# Reading a minibinder's interface with a ParB domain

The binder covers a largely helical patch, with nonpolar side chains among charged ones, on a ParB N-terminal domain-containing protein from Ruminococcus. Every structure and every verdict on binding here comes from computation, not experiment.

Target sequence: MNTPQFDLGAMLSAPQTAIQQIPCDQLKPYHNHKFELYSGERLEDMVASIKENGVLSPIIVQPIEDGYEILIGHNRWNASKLAGLPTVPAIVKTGLTEDEAEMYVIESNVMQRGAPFPVK

Starting minibinder: SPPPSPAAVLELLAEVRRHPHDPELLKQLFEVNQRIPSLNEIKRDIAKLLERMIRNAERAARRRAQQ

Predicted structure:
């Protein structure tokens, strides 16, 4: 990770890489969110993990007029609310086109489906 | 032909996001998406995204030609 010309301070100050703690009540689901949130045992496992360890991987959000819209991490946000956390760690992406924002959402859904796409 | 791996789809989506007007990347994403099974909702979402991005790339090419 260490390189001689690496400026850690400048990198951490970059607006789209800084991790912020955002109140759960300022977060909104993506406006065109079509995929199901976790339920049952999978959700219970995530809630238990978050109660014990917190949210280890920040969610990805973009600013909107009154708060933030989630691009990646809808399940972590939902589980954090159920776990009773007041905030979640987030990376705020600014200046995204609608297409760029939707691409993050699709990437998240590909990751959450896991292994190879199902075949008939 | 087998469906694409999720890792391959993710890598290509990230490349397309970084270069949204690159016609070769858009063509690659279209070809990869053809291999995703037809009942998968991700296939439909990628197809709708591609339609918009191709239109946007064409507009950008027209603007460059006018300079």
């Amino acid at each position: 990770m260490n390189t001689p010309q690496f400026d850690l301070g400048a990198m951490l100050s970059a607006p789209q890489t800084a991790i912020q703690q955002i109140p759960c009540d300022q977060l909104k689901p993506y406006h065109n969110h079509k995929f199901e949130l976790y339920s049952g045992e999978r959700l219970e496992d995530m809630v238990a993990s978050i109660k014990e360890n917190g949210v280890l991987s920040p969610i990805i959000v973009q600013p909107i007029e009154d708060g933030y819209e989630i691009l990646i991490g809808h399940n972590r946000w939902n589980a954090s609310k159920l776990a009773g956390l007041p905030t979640v760690p987030a990376i705020v992406k600014t200046g995204l086109t609608e297409d760029e924002a939707e691409m993050y959402v699709i990437e998240s859904n590909v990751m959450q489906r896991g292994a190879p796409f199902p075949v008939k | 032909s087998p469906p694409p791996s999720p890792a391959a789809v993710l890598e290509l989506l990230a490349e397309v996001r970084r270069h949204p007007h690159d016609p070769e990347l858009l063509k690659q994403l279209f070809e990869v998406n053809q291999r995703i099974p037809s009942l998968n909702e991700i296939k439909r979402d990628i197809a709708k995204l591609l339609e918009r991005m191709i239109r946007n790339a064409e507009r950008a090419a027209r603007r460059r030609a006018q300079q």

The binder has 67 residues, so higher numbers always belong to the target, and lower ones belong to the binder unless marked otherwise. Its first and third helices make most of the starting contacts. Each variant is built from, and compared with, the best design so far, called the incumbent.

## L10H+R17W

Problem: In the first helix, Leu10 rests against target Glu107, Val110 and Met111, while Arg17 touches Met103, hydrogen-bonds to Tyr104 and forms a salt bridge with Glu107. Could L10H+R17W boost predicted affinity?

Solution: No, predicted binding falls sharply, and no reliable pose emerges. Histidine brings polarity to a greasy contact and tryptophan cannot form the salt bridge, so either could be responsible.

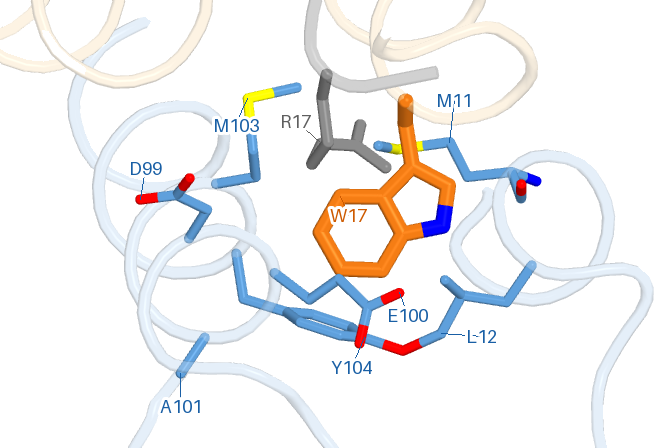
R17W near target Met103 and Tyr104, with the old side chain gray, the new one orange and target residues blue. Throughout, dashed lines are the polar contacts of just the one model drawn; the text goes by what most predictions agree on, which may be fewer bonds.

## L10H+R52H

Problem: Arg52, in the third helix, pairs with target Asp99 and Glu102, and Leu10 lies against Glu107, Val110 and Met111. Does L10H+R52H tend to improve or spoil modelled binding?

Solution: It spoils it badly, leaving the modelled placement uncertain. A shorter, mostly neutral histidine probably cannot replace arginine between two acids, though L10H may also contribute.

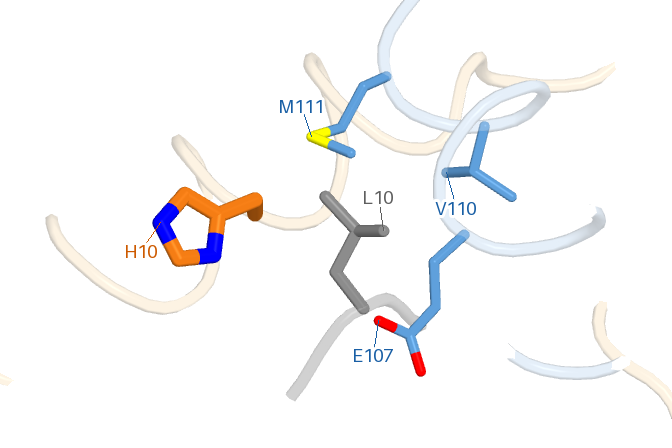
L10H, laid onto the earlier pose, beside target Glu107, Val110 and Met111.

## V16I

Problem: Val16, in the first helix, touches target Met103. If the binder carried V16I, would predicted binding get stronger?

Solution: Yes, it is predicted to strengthen, and V16I becomes the incumbent. Ile16 still meets Met103, perhaps fitting more snugly with its extra carbon. Leu49 gains contact with Glu102, while the Arg17–Tyr104 hydrogen bond and Arg52–Glu102 salt bridge disappear.

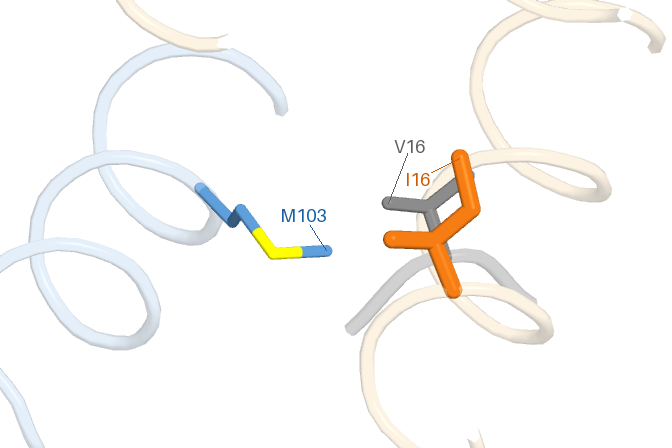
V16I beside target Met103.

## L10M

Problem: Leu10 sits against target Glu107, Val110 and Met111. Is L10M predicted to bind worse than the incumbent?

Solution: Yes, far worse in the model. Met10 keeps Val110 and Met111 but loses Glu107, and Leu13 trades Met103 for Ile106. Since methionine is also nonpolar, leucine's branched shape seems to matter.

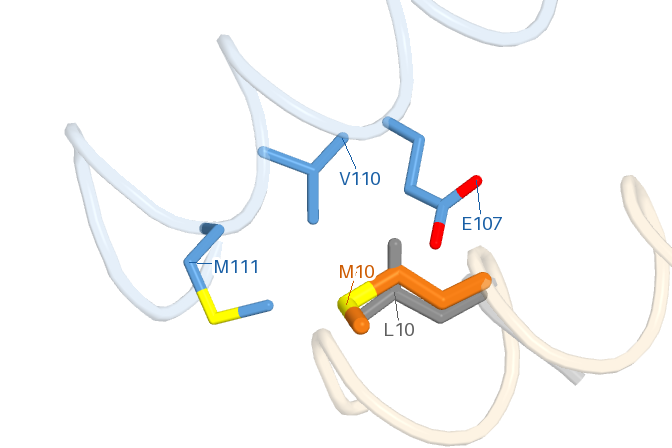
L10M beside target Glu107, Val110 and Met111.

## I42H

Problem: Ile42, in the third helix, contacts target Asn109, Val110 and Phe117. How would I42H change modelled engagement?

Solution: Predicted engagement is essentially unchanged, so the incumbent stays. The binder shifts, placing His42 against the target's His33, Lys34 and Phe35. Val9 moves from Phe117 to Met111, Leu29 reaches Met103, and Asn33 makes a backbone hydrogen bond with Arg113. These gains may offset the losses, which include Leu10's hold on Glu107 and Val110.

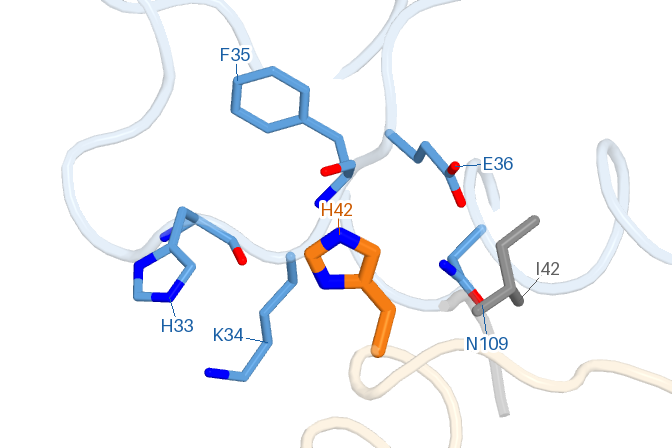
I42H, with the old binder laid onto the new pose, near target His33, Lys34, Phe35 and Asn109.

## R52L

Problem: Arg52 now has one salt bridge, to target Asp99. Could R52L raise predicted affinity?

Solution: No, expected binding drops steeply, with no dependable pose. Leucine cannot pair with an acid, and this lone mutation suggests that the charge pair anchors the third helix.

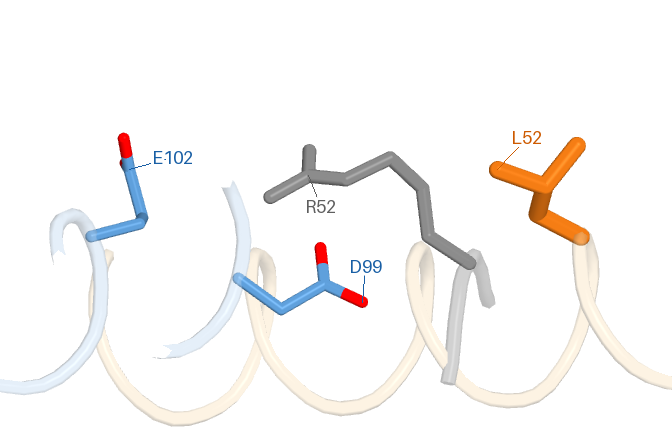
R52L, laid onto the earlier pose, near target Asp99 and Glu102.

## V9Q+K48R

Problem: Val9, in the first helix, leans on target Phe117, whereas Lys48, in the third, has no lasting partner. Is V9Q+K48R expected to help or harm binding?

Solution: The prediction shows severe harm, and the binder finds no convincing placement. Polar glutamine plausibly suits the aromatic ring poorly, but its effect cannot be separated from that of K48R.

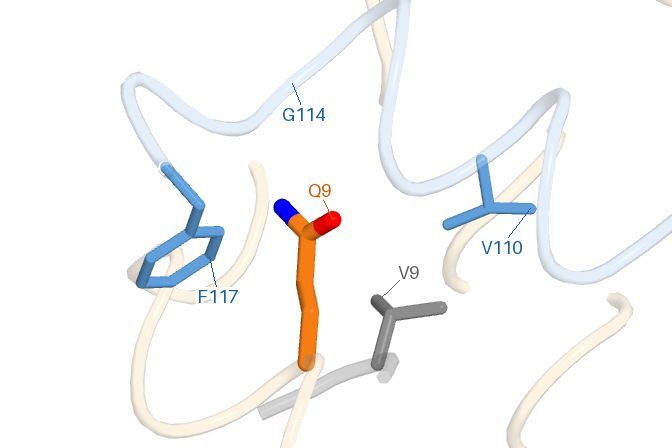
V9Q near target Val110, Gly114 and Phe117.

## P6R+A14V

Problem: In the first helix, Pro6 lies against target Pro116 and Phe117, and Ala14 grazes Glu107. With P6R+A14V, would modelled binding get stronger?

Solution: No, it is predicted to weaken greatly. Arg6 contacts Val110 and Phe117, and Val14 still only grazes Glu107. The two polar links lost with V16I return, while Leu49 leaves Glu102. These contacts do not explain so large a drop.

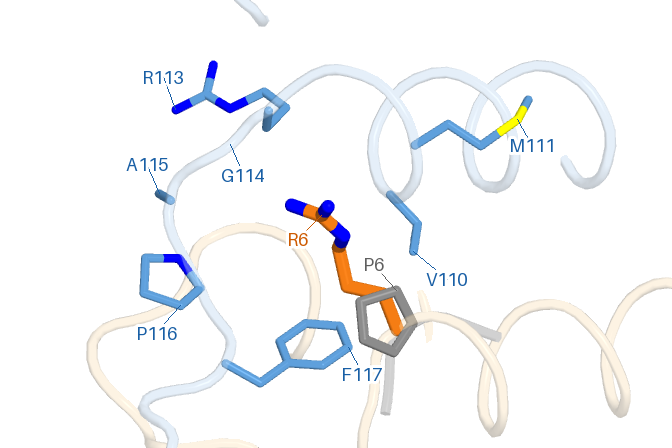
P6R near target Val110, Pro116 and Phe117.

## P6M+V9F

Problem: Pro6 and Val9 both touch target Phe117, and Pro6 also meets Pro116. Is P6M+V9F a poorer predicted binder than the incumbent?

Solution: Yes, it is modelled as poorer. The pose moves, leaving Phe9 on Val110 and Met6 just brushing it. Ile36 and Ile42 also lose Phe117, suggesting that the added bulk disrupts the nonpolar cluster around that ring.

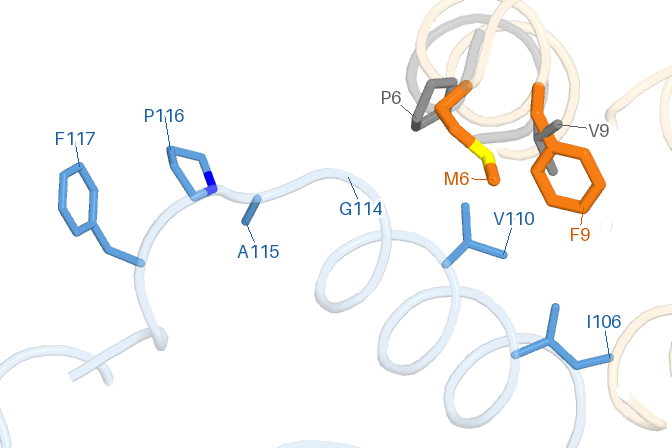
P6M+V9F near target Val110, Pro116 and Phe117.

## L13F+I42S

Problem: Leu13, in the first helix, contacts target Met103 and Glu107, while Ile42 meets Asn109, Val110 and Phe117. How would L13F+I42S change predicted engagement?

Solution: It greatly strengthens predicted engagement and becomes the incumbent, retaining V16I. Phe13 spans Met103, Ile106, Glu107 and Val110, and Ser42 hydrogen-bonds to Asn109. The binder shifts, with Val9 reaching Met111, Leu29 meeting Met103 and Asn33 bonding to Arg113.

I42H makes those same three gains without predicted benefit, so they are probably insufficient alone. The broad ring and the small polar serine may both help, but neither is tested singly.

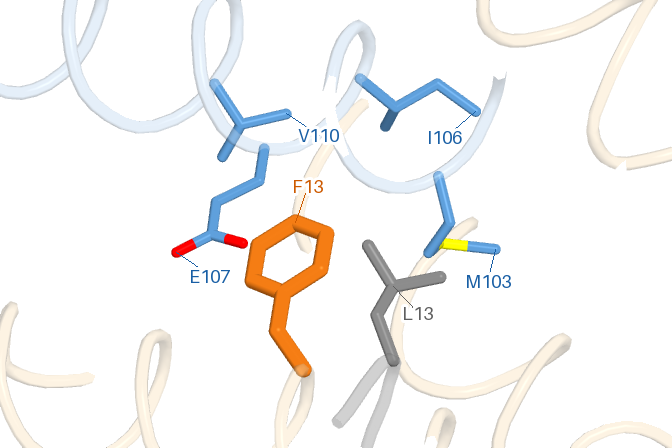
L13F against target Met103, Ile106, Glu107 and Val110.

## I16Y

Problem: Ile16 rests on target Met103. Could I16Y boost modelled affinity?

Solution: No, predicted binding stays level, and isoleucine is kept. Tyr16 holds the same partner, which Leu50 now touches too. The position apparently has room for a ring but gains nothing from it.

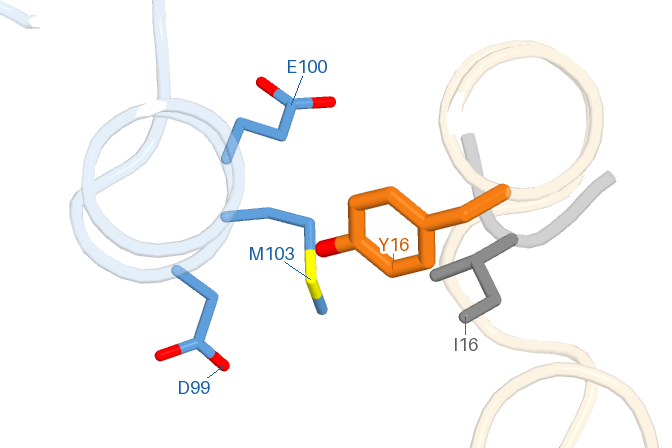
I16Y near target Asp99, Glu100 and Met103.

## L49H+M53E

Problem: In the third helix, Leu49 lies against target Glu102, and Met53 against Asp99 and Met103. Does L49H+M53E tend to improve or spoil predicted binding?

Solution: It spoils it severely in the model, and no trustworthy pose remains. Glutamate may be repelled by Asp99, and histidine may weaken the nonpolar packing. Their shares are unknown.

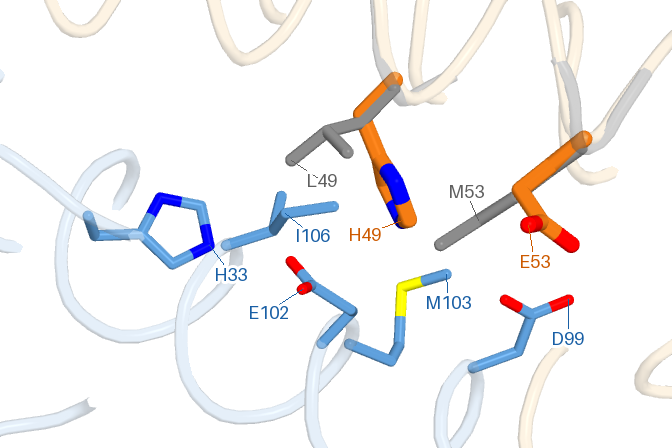
L49H+M53E, laid onto the earlier pose, near target Asp99, Glu102 and Met103.

## S38G

Problem: Ser38, in the loop before the third helix, touches target Arg113. If the binder carried S38G, would predicted binding strengthen?

Solution: No, it is expected to stay about the same, so serine remains. Gly38 only skims Arg113, suggesting that the serine side chain contributes little.

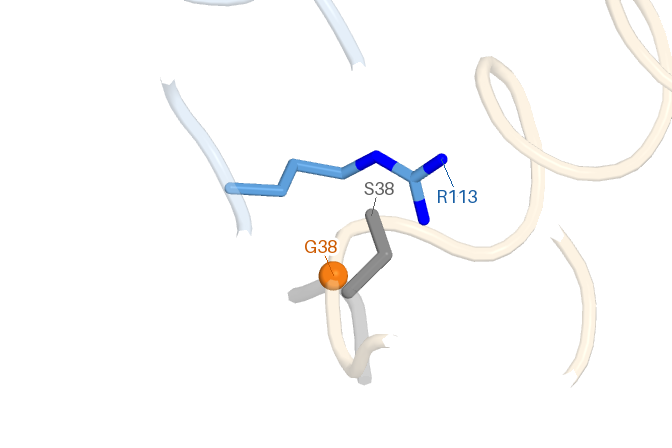
S38G beside target Arg113.

## F13L+N40P

Problem: Phe13 covers target Met103, Ile106, Glu107 and Val110, while the loop residue Asn40 grazes the target's Glu36. Is F13L+N40P predicted to bind worse than the incumbent?

Solution: Yes, much worse by prediction. In a shifted pose, Leu13 reaches only Glu107 and Met111, and Pro40 has no stable partner. Pro37 and Lys43 lose Arg113, although Ser38 gains a hydrogen bond to it. The smaller side chain may underfill the site, but proline could also distort the loop.

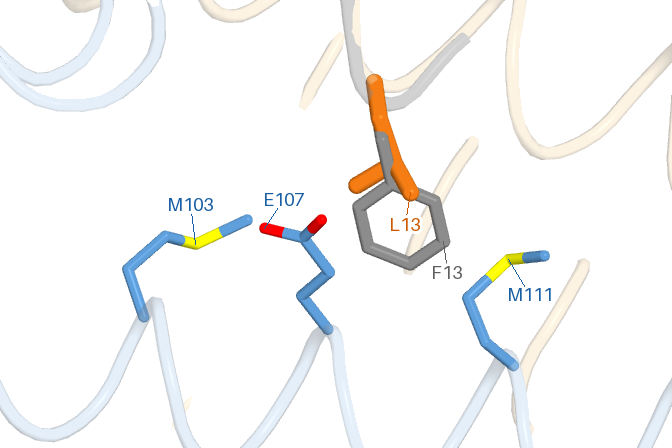
F13L, with the old binder laid onto the new pose, near target Met103, Glu107 and Met111.

## R17V

Problem: Arg17 lies along target Tyr104 and forms a salt bridge with Glu107. How would R17V change modelled engagement?

Solution: It weakens predicted engagement, so arginine stays. Val17 makes no lasting contact, presumably lacking both the reach for Tyr104 and the charge for Glu107.

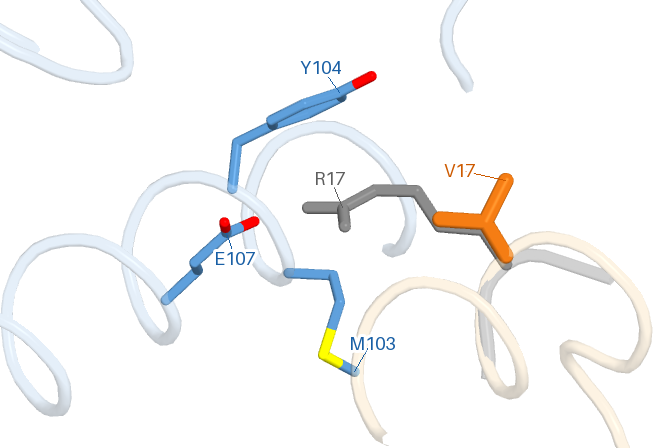
R17V near target Met103, Tyr104 and Glu107.

## P6V+K43L

Problem: Pro6 now only brushes target Met111, and Lys43, in the third helix, rests against Arg113. Could P6V+K43L raise predicted affinity?

Solution: No, predicted binding falls drastically, with no credible pose. Such modest contacts do not account for this. Losing proline's backbone constraint or lysine's long, charged chain might matter.

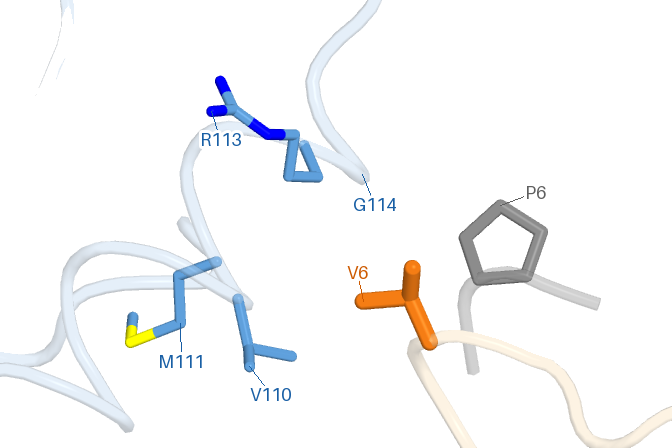
P6V near target Val110, Met111, Arg113 and Gly114.

## R17K+L29M

Problem: Arg17 engages target Tyr104 and Glu107, and Leu29, in the second helix, touches Met103. Is R17K+L29M expected to help or harm binding?

Solution: It is expected to harm it. Lys17 keeps the Glu107 salt bridge but loses Tyr104, and Met29 has no steady partner. New contacts elsewhere, including an Arg52–Glu102 salt bridge, evidently do not compensate. Either packing loss could be the cause.

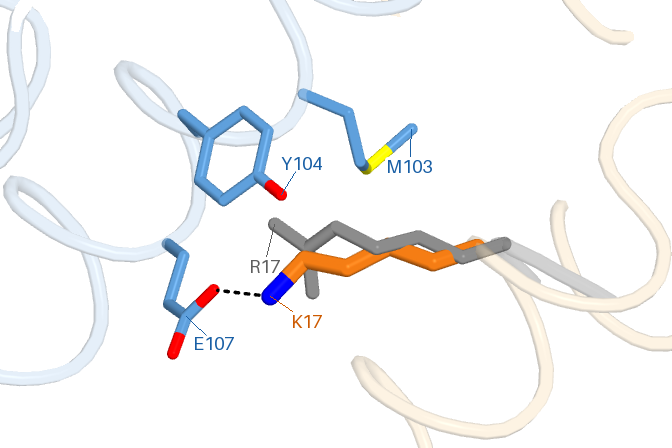
R17K near target Met103, Tyr104 and Glu107.

## K43R

Problem: Lys43 lies against target Arg113. With K43R, would modelled binding get stronger?

Solution: No, predicted binding is comparable, and the incumbent stands. Arg43 makes only glancing contact with Arg113, so either long, basic side chain seems acceptable.

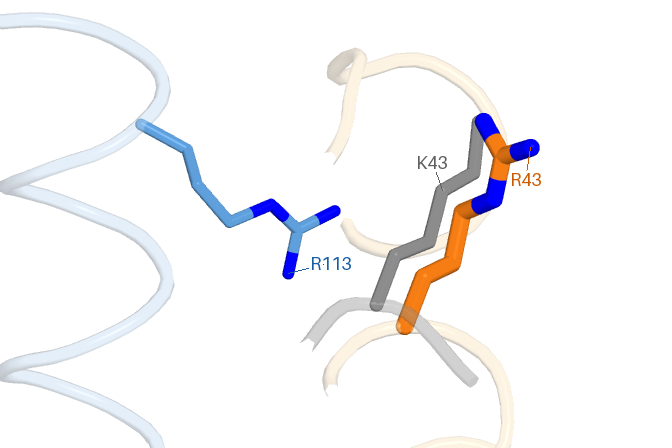
K43R beside target Arg113.

## The best design

The best design carries L13F+V16I+I42S. It has a confidently modelled interface and is predicted to bind far better than the start.

Final sequence: SPPPSPAAVLELFAEIRRHPHDPELLKQLFEVNQRIPSLNESKRDIAKLLERMIRNAERAARRRAQQ

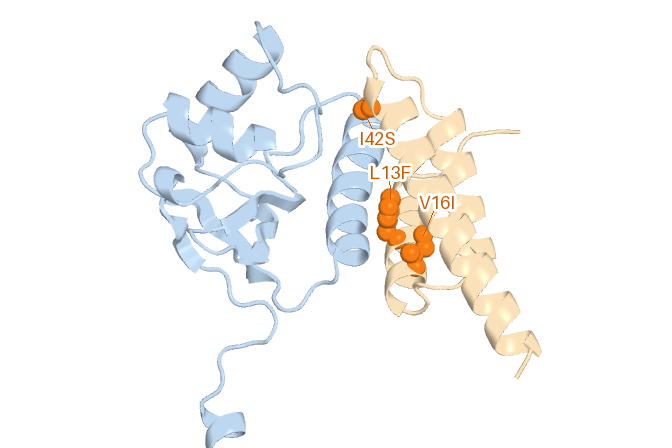
The final complex, with the target pale blue, the binder pale orange and side chains that differ from the start as orange spheres.

## What this target wants

The predictions favor nonpolar cover for the target's Met103, Ile106, Val110 and Met111. Phe13 lies at the center, although its benefit appears only together with Ser42. Around it, Ile16, Leu29 and Met53 meet Met103, Ile46 and Leu50 meet Ile106, and Val9 and Leu10 meet Met111. Position 16 prefers isoleucine to valine and tolerates tyrosine, while position 10, tested in the earlier pose, prefers leucine even to methionine.

At the edges, the models favor arginine at 52 for target Asp99, and arginine at 17 for Glu107 and Tyr104. Small, polar Ser42 bonds to Asn109, while Asn33 and the following loop hold Arg113 through backbone hydrogen bonds. Glycine at 38 and arginine at 43 are tolerated without gain.

The clearest changes to avoid are those predicted to hurt on their own: replacing either of those arginines with an aliphatic residue, or Leu10 with methionine. Polar residues at 9, 10, 49 or 53 and replacements for Pro6 also fare poorly, but only paired mutations support those cautions.